# Mapping a nanobody interface on an IS110-like transposase domain

Target, the Transposase IS110-like N-terminal domain-containing protein from Oscillospiraceae (possibly one domain of it): MNPLYVGIDISSSSNVVYFMKPDGTKHSCFPVSNSLDGARLLSNRIVSAITSESLTDLIIGLEATSVYGDSLVCFLREDGNLAPYNKKIHSIPTRLKSSWMLT

Starting nanobody: QVQLQESGGGLVQPGGSLRLSCAASGRIPKYYTMSWFRQAPGKEREFVAVAFRYDGSGFYADSVQGRFTVSRDDAKNTVYLQMNSLKPEDTAVYYCAINGRDSSGRPERYWGQGTQVTVSA

A model of the two together, with the target as the first chain:
């Protein structure tokens, strides 16, 4: 297993993405918008990193507490751009999410 | 499995241009990413560029940014590398690669045979 680690913080109107290499060193950090364009940018940035670092696996963790977080998880699971790679997506629900499902 | 054939290499003077092509054939993955790598004598194979699916843009190594342009023709399963302002440091065998999965479903990168690019006066 030779993964790119992708951490996504979706706790506000902007999302912050962190890439970490298998040796634990930080690769990059950047924002993505809450939109299809932001999701596609994330997908392209994943492909660029996994290709240039010659990795094979993706471990994606996010703390999704919003409707956009659920939509992003669905996008990443179905994204053909990421289909060549073994990916694991860990969405960490919070016990207080129910008040946010309608926002 | 998928087969890749590079073409378009050759001898060119510094400042010149070449356009490489890589055609995929055989068992082409439904979803794939095509990229370019190069290997100079005595050096390890290094990343050059990758072509994105969504918008036809690409990502480039710092050493070629602004001089090389990658593009795709999905109808022909072909990726191109337009190389401008070539330098002697660009001399290498250029390989295209496709990321997909093998018959066991494991992630696999498939390589072409390579095409030689030589930049010298």
């Amino acid at each position: 297993m030779n993964p790119l680690y992708v951490g996504i913080d979706i706790s506000s109107s902007s999302n912050v993405v962190y890439f970490m290499k298998p040796d634990g060193t930080k690769h990059s950090c950047f924002p993505v918008s809450n939109s299809l364009d932001g999701a596609r940018l994330l997908s392209n940035r994943i492909v660029s990193a996994i290709t240039s670092e010659s990795l094979t696996d993706l471990i994606i963790g996010l703390e999704a507490t919003s409707v956009y977080g659920d939509s992003l998880v669905c996008f990443l699971r179905e994204d053909g751009n990421l289909a060549p790679y073994n990916k694991k997506i860990h969405s960490i629900p919070t016990r207080l999410k129910s008040s946010w499902m309608l926002t | 499995q998928v087969q890749l054939q590079e073409s378009g290499g050759g001898l060119v003077q510094p400042g010149g241009s070449l356009r490489l092509s890589c055609a995929a054939s055989g068992r082409i993955p439904k979803y794939y990413t095509m990229s370019w790598f190069r290997q100079a004598p005595g050096k390890e194979r290094e990343f050059v560029a990758v072509a994105f699916r969504y918008d036809g843009s690409g990502f480039y190594a710092d050493s070629v940014q602004g001089r090389f342009t990658v593009s795709r023709d999905d109808a022909k399963n072909t990726v191109y590398l337009q190389m401008n302002s070539l330098k002697p440091e660009d001399t290498a065998v250029y390989y295209c690669a496709i990321n997909g999965r093998d018959s066991s479903g494991r992630p696999e990168r498939y390589w072409g045979q390579g095409t030689q690019v030589t930049v010298s006066a």

Residues are numbered sequentially along each chain, so nanobody numbers follow no antibody scheme. Every structure here is a computed model, and whether a mutation helps, hurts or leaves binding alone is likewise a calculation, not a measurement. Whether any of these designs binds in reality is unknown.

## The site and the starting contacts

The target site combines a helical face (Arg40 to Ser52) with a neighbouring stretch from Asp79 to Asn86. It is mostly polar, with small hydrophobic patches at Val47, Ala83 and Pro84.

In the starting model, CDR1 of the nanobody places Tyr31 on target Gly80 and Thr33 on target Val47. In CDR2, Val50, Phe52 and Phe59 line the helix around target Ser48, while Tyr54 spans target Arg40, Ser43, Asn44 and Asn81 and hydrogen-bonds to Asp79. In CDR3, Asn99, Arg101 and Pro107 meet the target's 83–86 segment, and Arg109 reaches Thr51 and Ser54. Framework residues Phe37 and Phe47 pack near target Thr51.

## CDR2 on the helix, CDR3 on the 83–86 segment

The first mutant is F52Y/R101Y. Phe52 of the nanobody packs on target Asn44 and Ser48; Arg101 hydrogen-bonds to the backbone of target Ala83 and Tyr85 and to Asn86. Computed binding goes down sharply, and the working design stays as it is. The model no longer places the nanobody reliably, so no new contacts can be read. Tyrosine, uncharged and with a single hydroxyl, probably cannot replace arginine's several hydrogen bonds, though the two mutations are not separated.

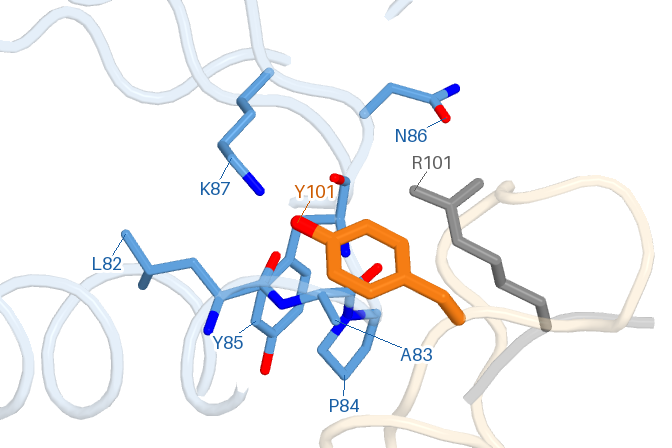
R101Y laid onto the earlier design's pose, near target Ala83, Pro84, Tyr85 and Asn86, with the old side chain gray, the new one orange and the target's residues blue. Only one of the repeated predictions is pictured each time, with dashes for its possible hydrogen bonds; only those that persist from model to model count as bonds in the text.

R53W/G100F comes next. Arg53 packs on target Asn81, and Gly100 only grazes target Pro84. Computed binding is essentially unchanged, and the mutant is not carried forward. Trp53 still packs on Asn81 and Phe100 still only grazes Pro84. Elsewhere, Thr33 exchanges its packing on target Val47 for a hydrogen bond to Tyr85, while Phe52 loses Ser48 and Asn99 its hydrogen bond to Tyr85. These small gains and losses may simply offset one another.

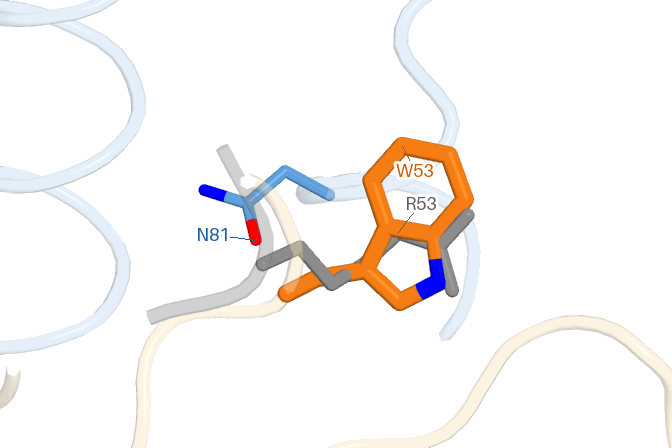
R53W beside target Asn81.

F52S/R101L returns to the first pair of positions, with Phe52 on target Asn44 and Ser48 and Arg101 bonded to Ala83, Tyr85 and Asn86. The pair is predicted to impair binding, and the working design is kept. Ser52 now hydrogen-bonds to Asn44, and Leu101 packs on Pro84, Tyr85 and Asn86. Leucine gives hydrophobic contact but cannot form arginine's hydrogen bonds, a likely part of the cost.

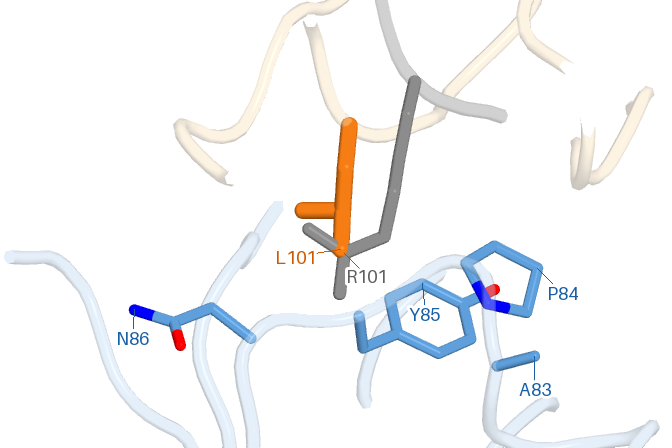
R101L near target Ala83, Pro84, Tyr85 and Asn86.

In S35L/F52T, Ser35 of CDR1 starts with only marginal contact to target Thr51, and Phe52 with its packing on Asn44 and Ser48. Computed binding drops steeply, so neither mutation is retained. The pose is again unreliable. Threonine offers much less hydrophobic surface than phenylalanine, which may contribute, but the bulkier Leu35 could equally be responsible.

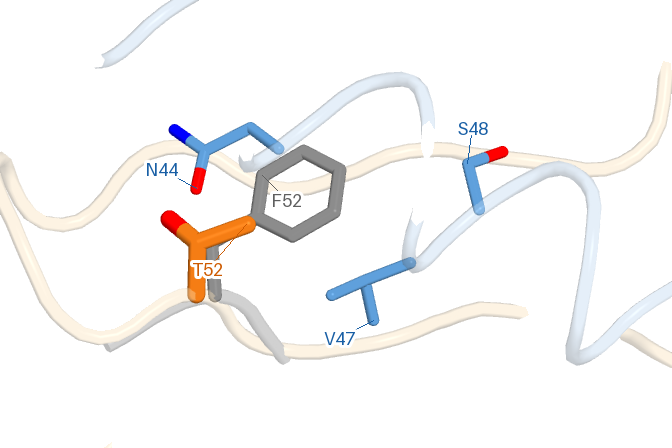
F52T near target Asn44, Val47 and Ser48.

## The CDR1 edge and the body of CDR3

Y32R changes a CDR1 residue with no steady contact to the target. Computed binding stays about level, and the working design keeps Tyr32. Arg32 finds no steady contact either, which fits the flat result; the only gain is Pro107 packing on target Thr56.

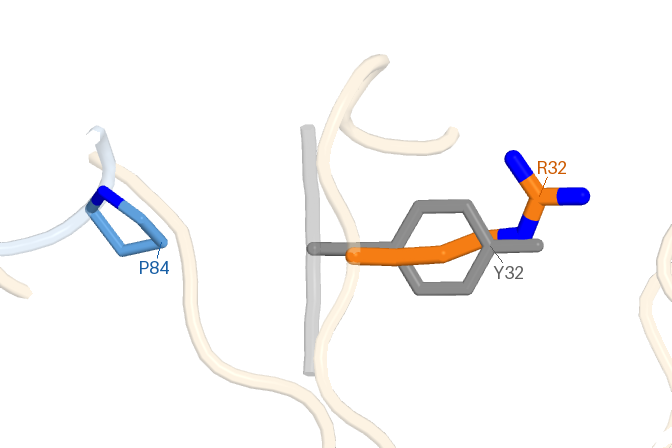
Y32R near target Pro84.

G100Y/R101Y alters two neighbours in CDR3: Gly100, which skims target Pro84, and Arg101, with its hydrogen bonds to Ala83, Tyr85 and Asn86. The mutant is predicted to impair binding severely and is set aside. No dependable pose remains. Losing arginine's charge and hydrogen bonds is a plausible cause, but added bulk at position 100 cannot be excluded.

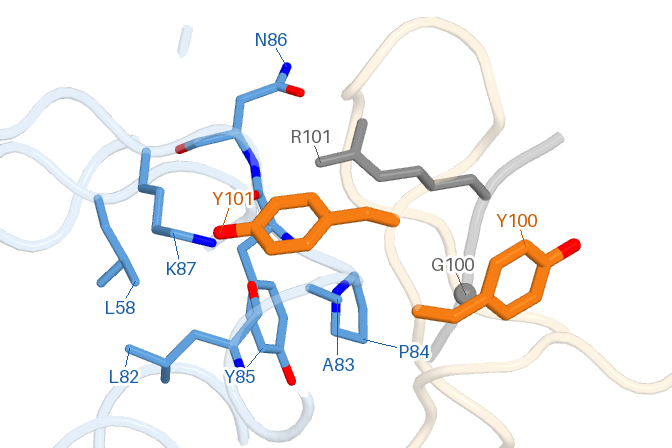
G100Y and R101Y laid onto the earlier design's pose, near target Ala83, Pro84, Tyr85 and Asn86.

R53S/R101I removes two arginines, one packed on target Asn81 and the other bonded to the 83–86 segment. Computed binding falls heavily, leaving the working design in place. The model loses its confident placement. Isoleucine cannot hydrogen-bond through its side chain, so position 101 is a reasonable suspect, although the pair alone does not prove it.

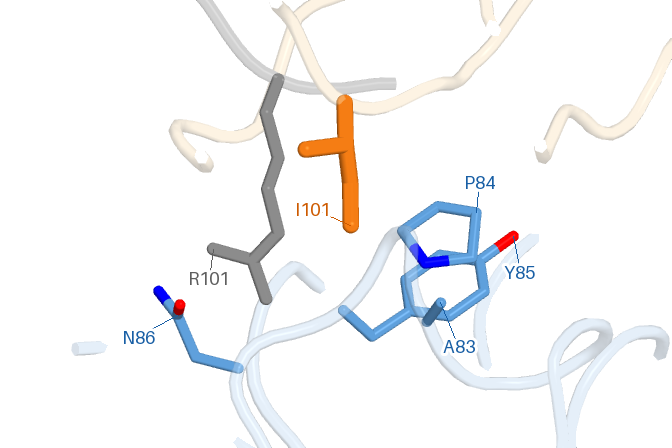
R101I near target Ala83, Pro84, Tyr85 and Asn86.

P107Y acts alone on a CDR3 proline that packs on target Tyr85 and Asn86. It is predicted to impair binding, and Pro107 stays. Tyr107 packs on Pro84 and Tyr85 instead, and Thr33 gains a hydrogen bond to Tyr85. However, Arg101 loses its bond to Asn86, and Arg109 its bond to the backbone of Thr51. The larger side chain may disturb its neighbours.

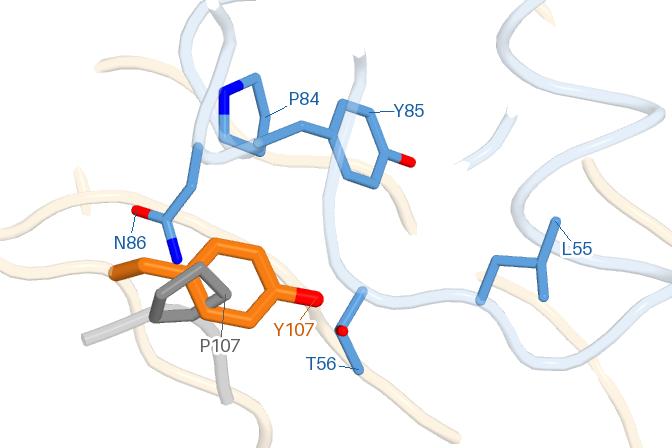
P107Y near target Pro84, Tyr85 and Asn86.

R101H tests the central arginine by itself, with its bonds to the backbone of target Ala83 and Tyr85 and to Asn86. Computed binding goes down sharply, and Arg101 is kept. No confident placement survives. Histidine is shorter and usually mostly uncharged, so it probably cannot sustain the same set of hydrogen bonds.

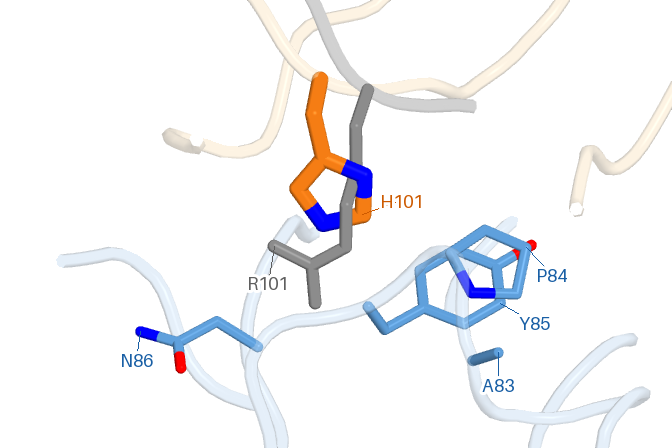
R101H near target Ala83, Pro84, Tyr85 and Asn86.

## The tips of the loops

R53S/R109T pairs the Arg53 that packs on target Asn81 with Arg109, which hydrogen-bonds to the backbone of Thr51 and to Ser54. Computed binding goes up, and this mutant becomes the working design. Ser53 hydrogen-bonds to Asn81, whereas Thr109 has no steady contact. Thr33 trades Val47 for a hydrogen bond to Tyr85, and Asn99 loses its own bond there. A small polar serine plausibly suits polar Asn81, but the pair does not show which mutation helps.

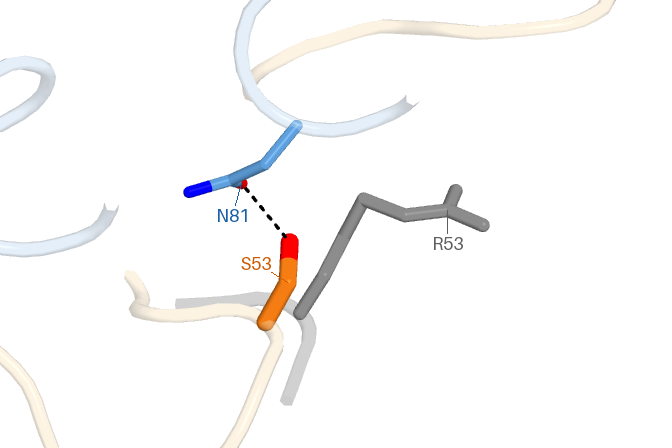
R53S beside target Asn81.

Y31N changes the CDR1 tyrosine, which in the new working design packs on target Gly80 and Ala83. Computed binding collapses, and Tyr31 remains. The pose cannot be trusted. Asparagine is smaller and more polar, and probably cannot replace the aromatic surface that covers these two small residues.

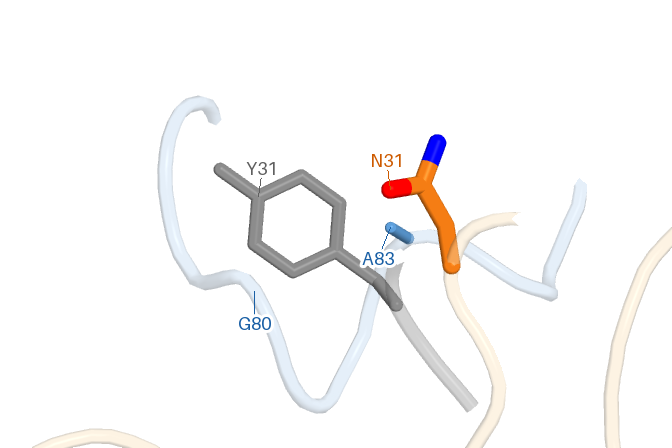
Y31N near target Gly80 and Ala83.

Y54K/D55S affects the tip of CDR2. Tyr54 packs on target Arg40, Ser43, Asn44, Asp79 and Asn81 and hydrogen-bonds to Asp79; Asp55 lies at the edge of contact with Asn44. The mutant is predicted to impair binding severely, and both original residues stay. No reliable contacts remain to be read. Lysine lacks the aromatic ring that spans this polar patch, a likely contributor, although D55S is not tested separately.

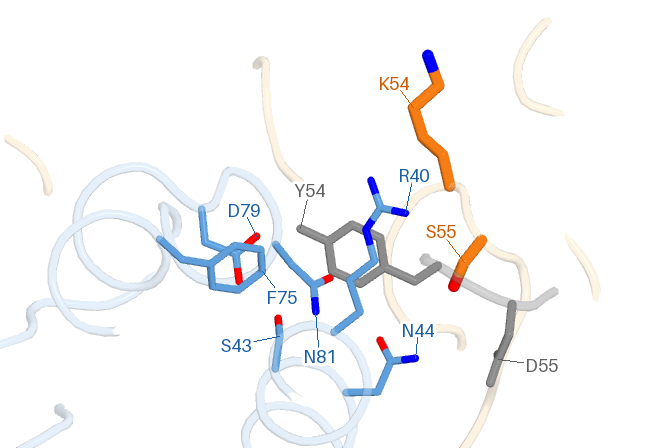
Y54K and D55S laid onto the earlier design's pose, near target Arg40, Ser43, Asn44, Asp79 and Asn81.

G100M replaces the glycine that skims target Pro84. Computed binding improves, and Met100 enters the working design. The methionine still barely meets Pro84, and Arg101 even loses its bond to Asn86 while keeping those to the backbone. The listed contacts do not explain the gain.

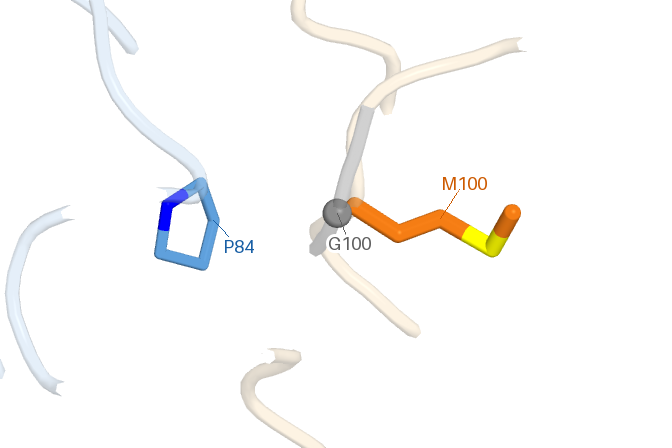
G100M beside target Pro84.

## The helix-facing floor and its borders

V50I/T109R combines Val50, which packs on target Ser48 and Thr51, with Thr109, which is only marginally near Thr56. Computed binding goes down, and the working design is unchanged. Ile50 keeps both contacts, and Arg109 bonds to the backbone of Thr51. Arg101 regains Asn86 and Thr33 regains Val47, but Tyr54 no longer packs on Ser43, Asn44 or Asp79. Isoleucine's extra bulk may fit poorly, though the contacts do not settle the matter.

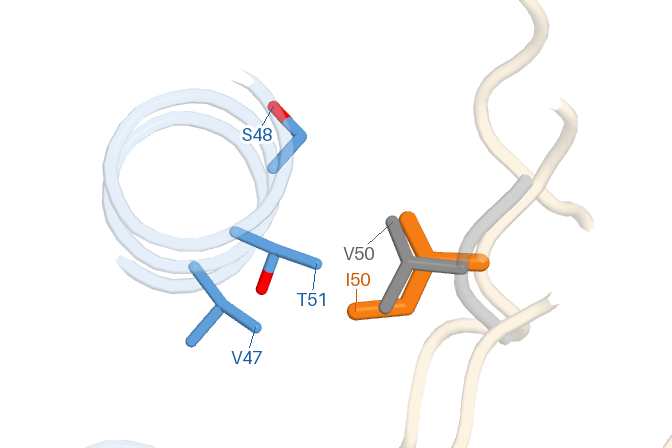
V50I near target Val47, Ser48 and Thr51.

Y32R is now tried in the changed background, where Tyr32 grazes target Pro84. This time computed binding falls sharply, and Tyr32 stays. Arg32 packs on Pro84 and bonds to the backbone of Gly80, while Asn99 and Arg101 regain bonds to Tyr85 and Asn86. Against this, Tyr31 loses Ala83, Thr33 its bond to Tyr85, and Val50 its packing on Thr51. The contact changes do not account for so large a drop.

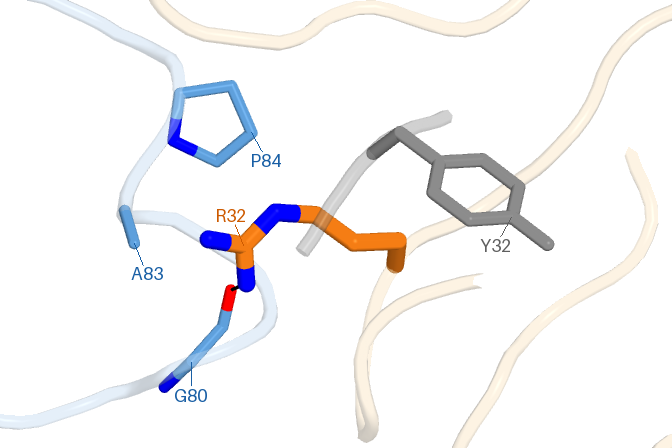
Y32R near target Gly80, Ala83 and Pro84.

F52L/T109R joins Phe52, packed on target Asn44 and Ser48, with Thr109, still marginal to Thr56. Computed binding goes up, and the mutant becomes the working design. Leu52 packs on Asn44 and Val47, and Arg109 bonds to Ser54 and the backbone of Thr51. The backbone of Ser53 and the side chain of Asp55 both bond to Asn44. Tyr54 loses the same packing as in V50I/T109R, so that loss alone does not decide the outcome. Leucine's hydrophobic match to Val47 and the restored arginine may each contribute.

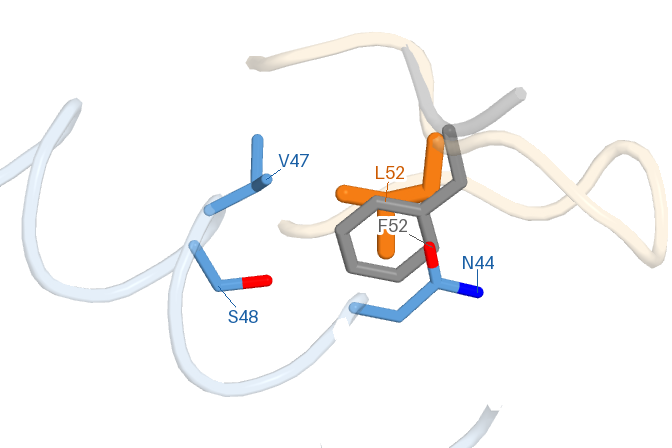
F52L near target Asn44, Val47 and Ser48.

## The final complex

The last working design is also the best overall, with a large computed improvement over the start. It differs by F52L, R53S and G100M; position 109 is arginine again.

Final nanobody: QVQLQESGGGLVQPGGSLRLSCAASGRIPKYYTMSWFRQAPGKEREFVAVALSYDGSGFYADSVQGRFTVSRDDAKNTVYLQMNSLKPEDTAVYYCAINMRDSSGRPERYWGQGTQVTVSA

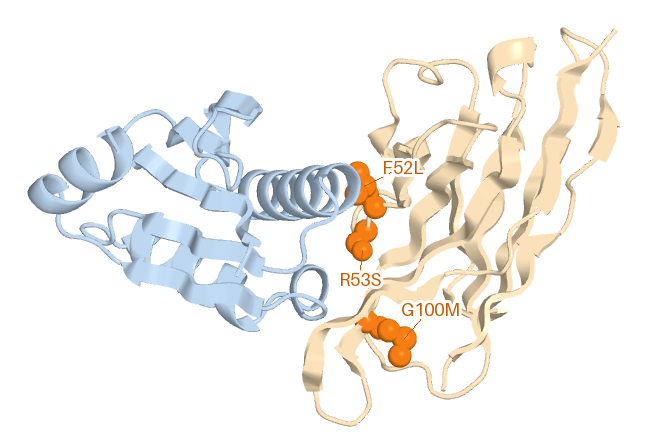
The whole final complex, with the target pale blue, the binder pale orange and the side chains that differ from the start shown as orange spheres.

## What this target wants from a binder

The predictions favor a long, charged, hydrogen-bonding arginine at position 101, facing the target's 83–86 segment. Histidine alone fails there in the model, and every pair containing tyrosine, leucine or isoleucine also does worse. They also favor an aromatic residue at position 31 over target Gly80 and Ala83, and compact Pro107 rather than tyrosine beside Tyr85.

Tyr54 appears valuable across the polar patch from Arg40 to Asn81, although it was changed only together with Asp55. At position 52, leucine accompanies a gain, while tyrosine, serine and threonine accompany losses, always in pairs. This suggests a purely hydrophobic side chain against the helix. Serine at 53 suits Asn81 in the best design, but cannot rescue a pair that lacks Arg101.

Methionine at 100 is favored on its own evidence, without a clear contact to explain it. Position 109 stays open: threonine and arginine each appear in improved designs. Val50 is best left alone until isoleucine is tested singly. Arginine at 32 is best avoided in the improved background, even though it looked harmless at the start: a mutation's predicted effect depends on the residues around it.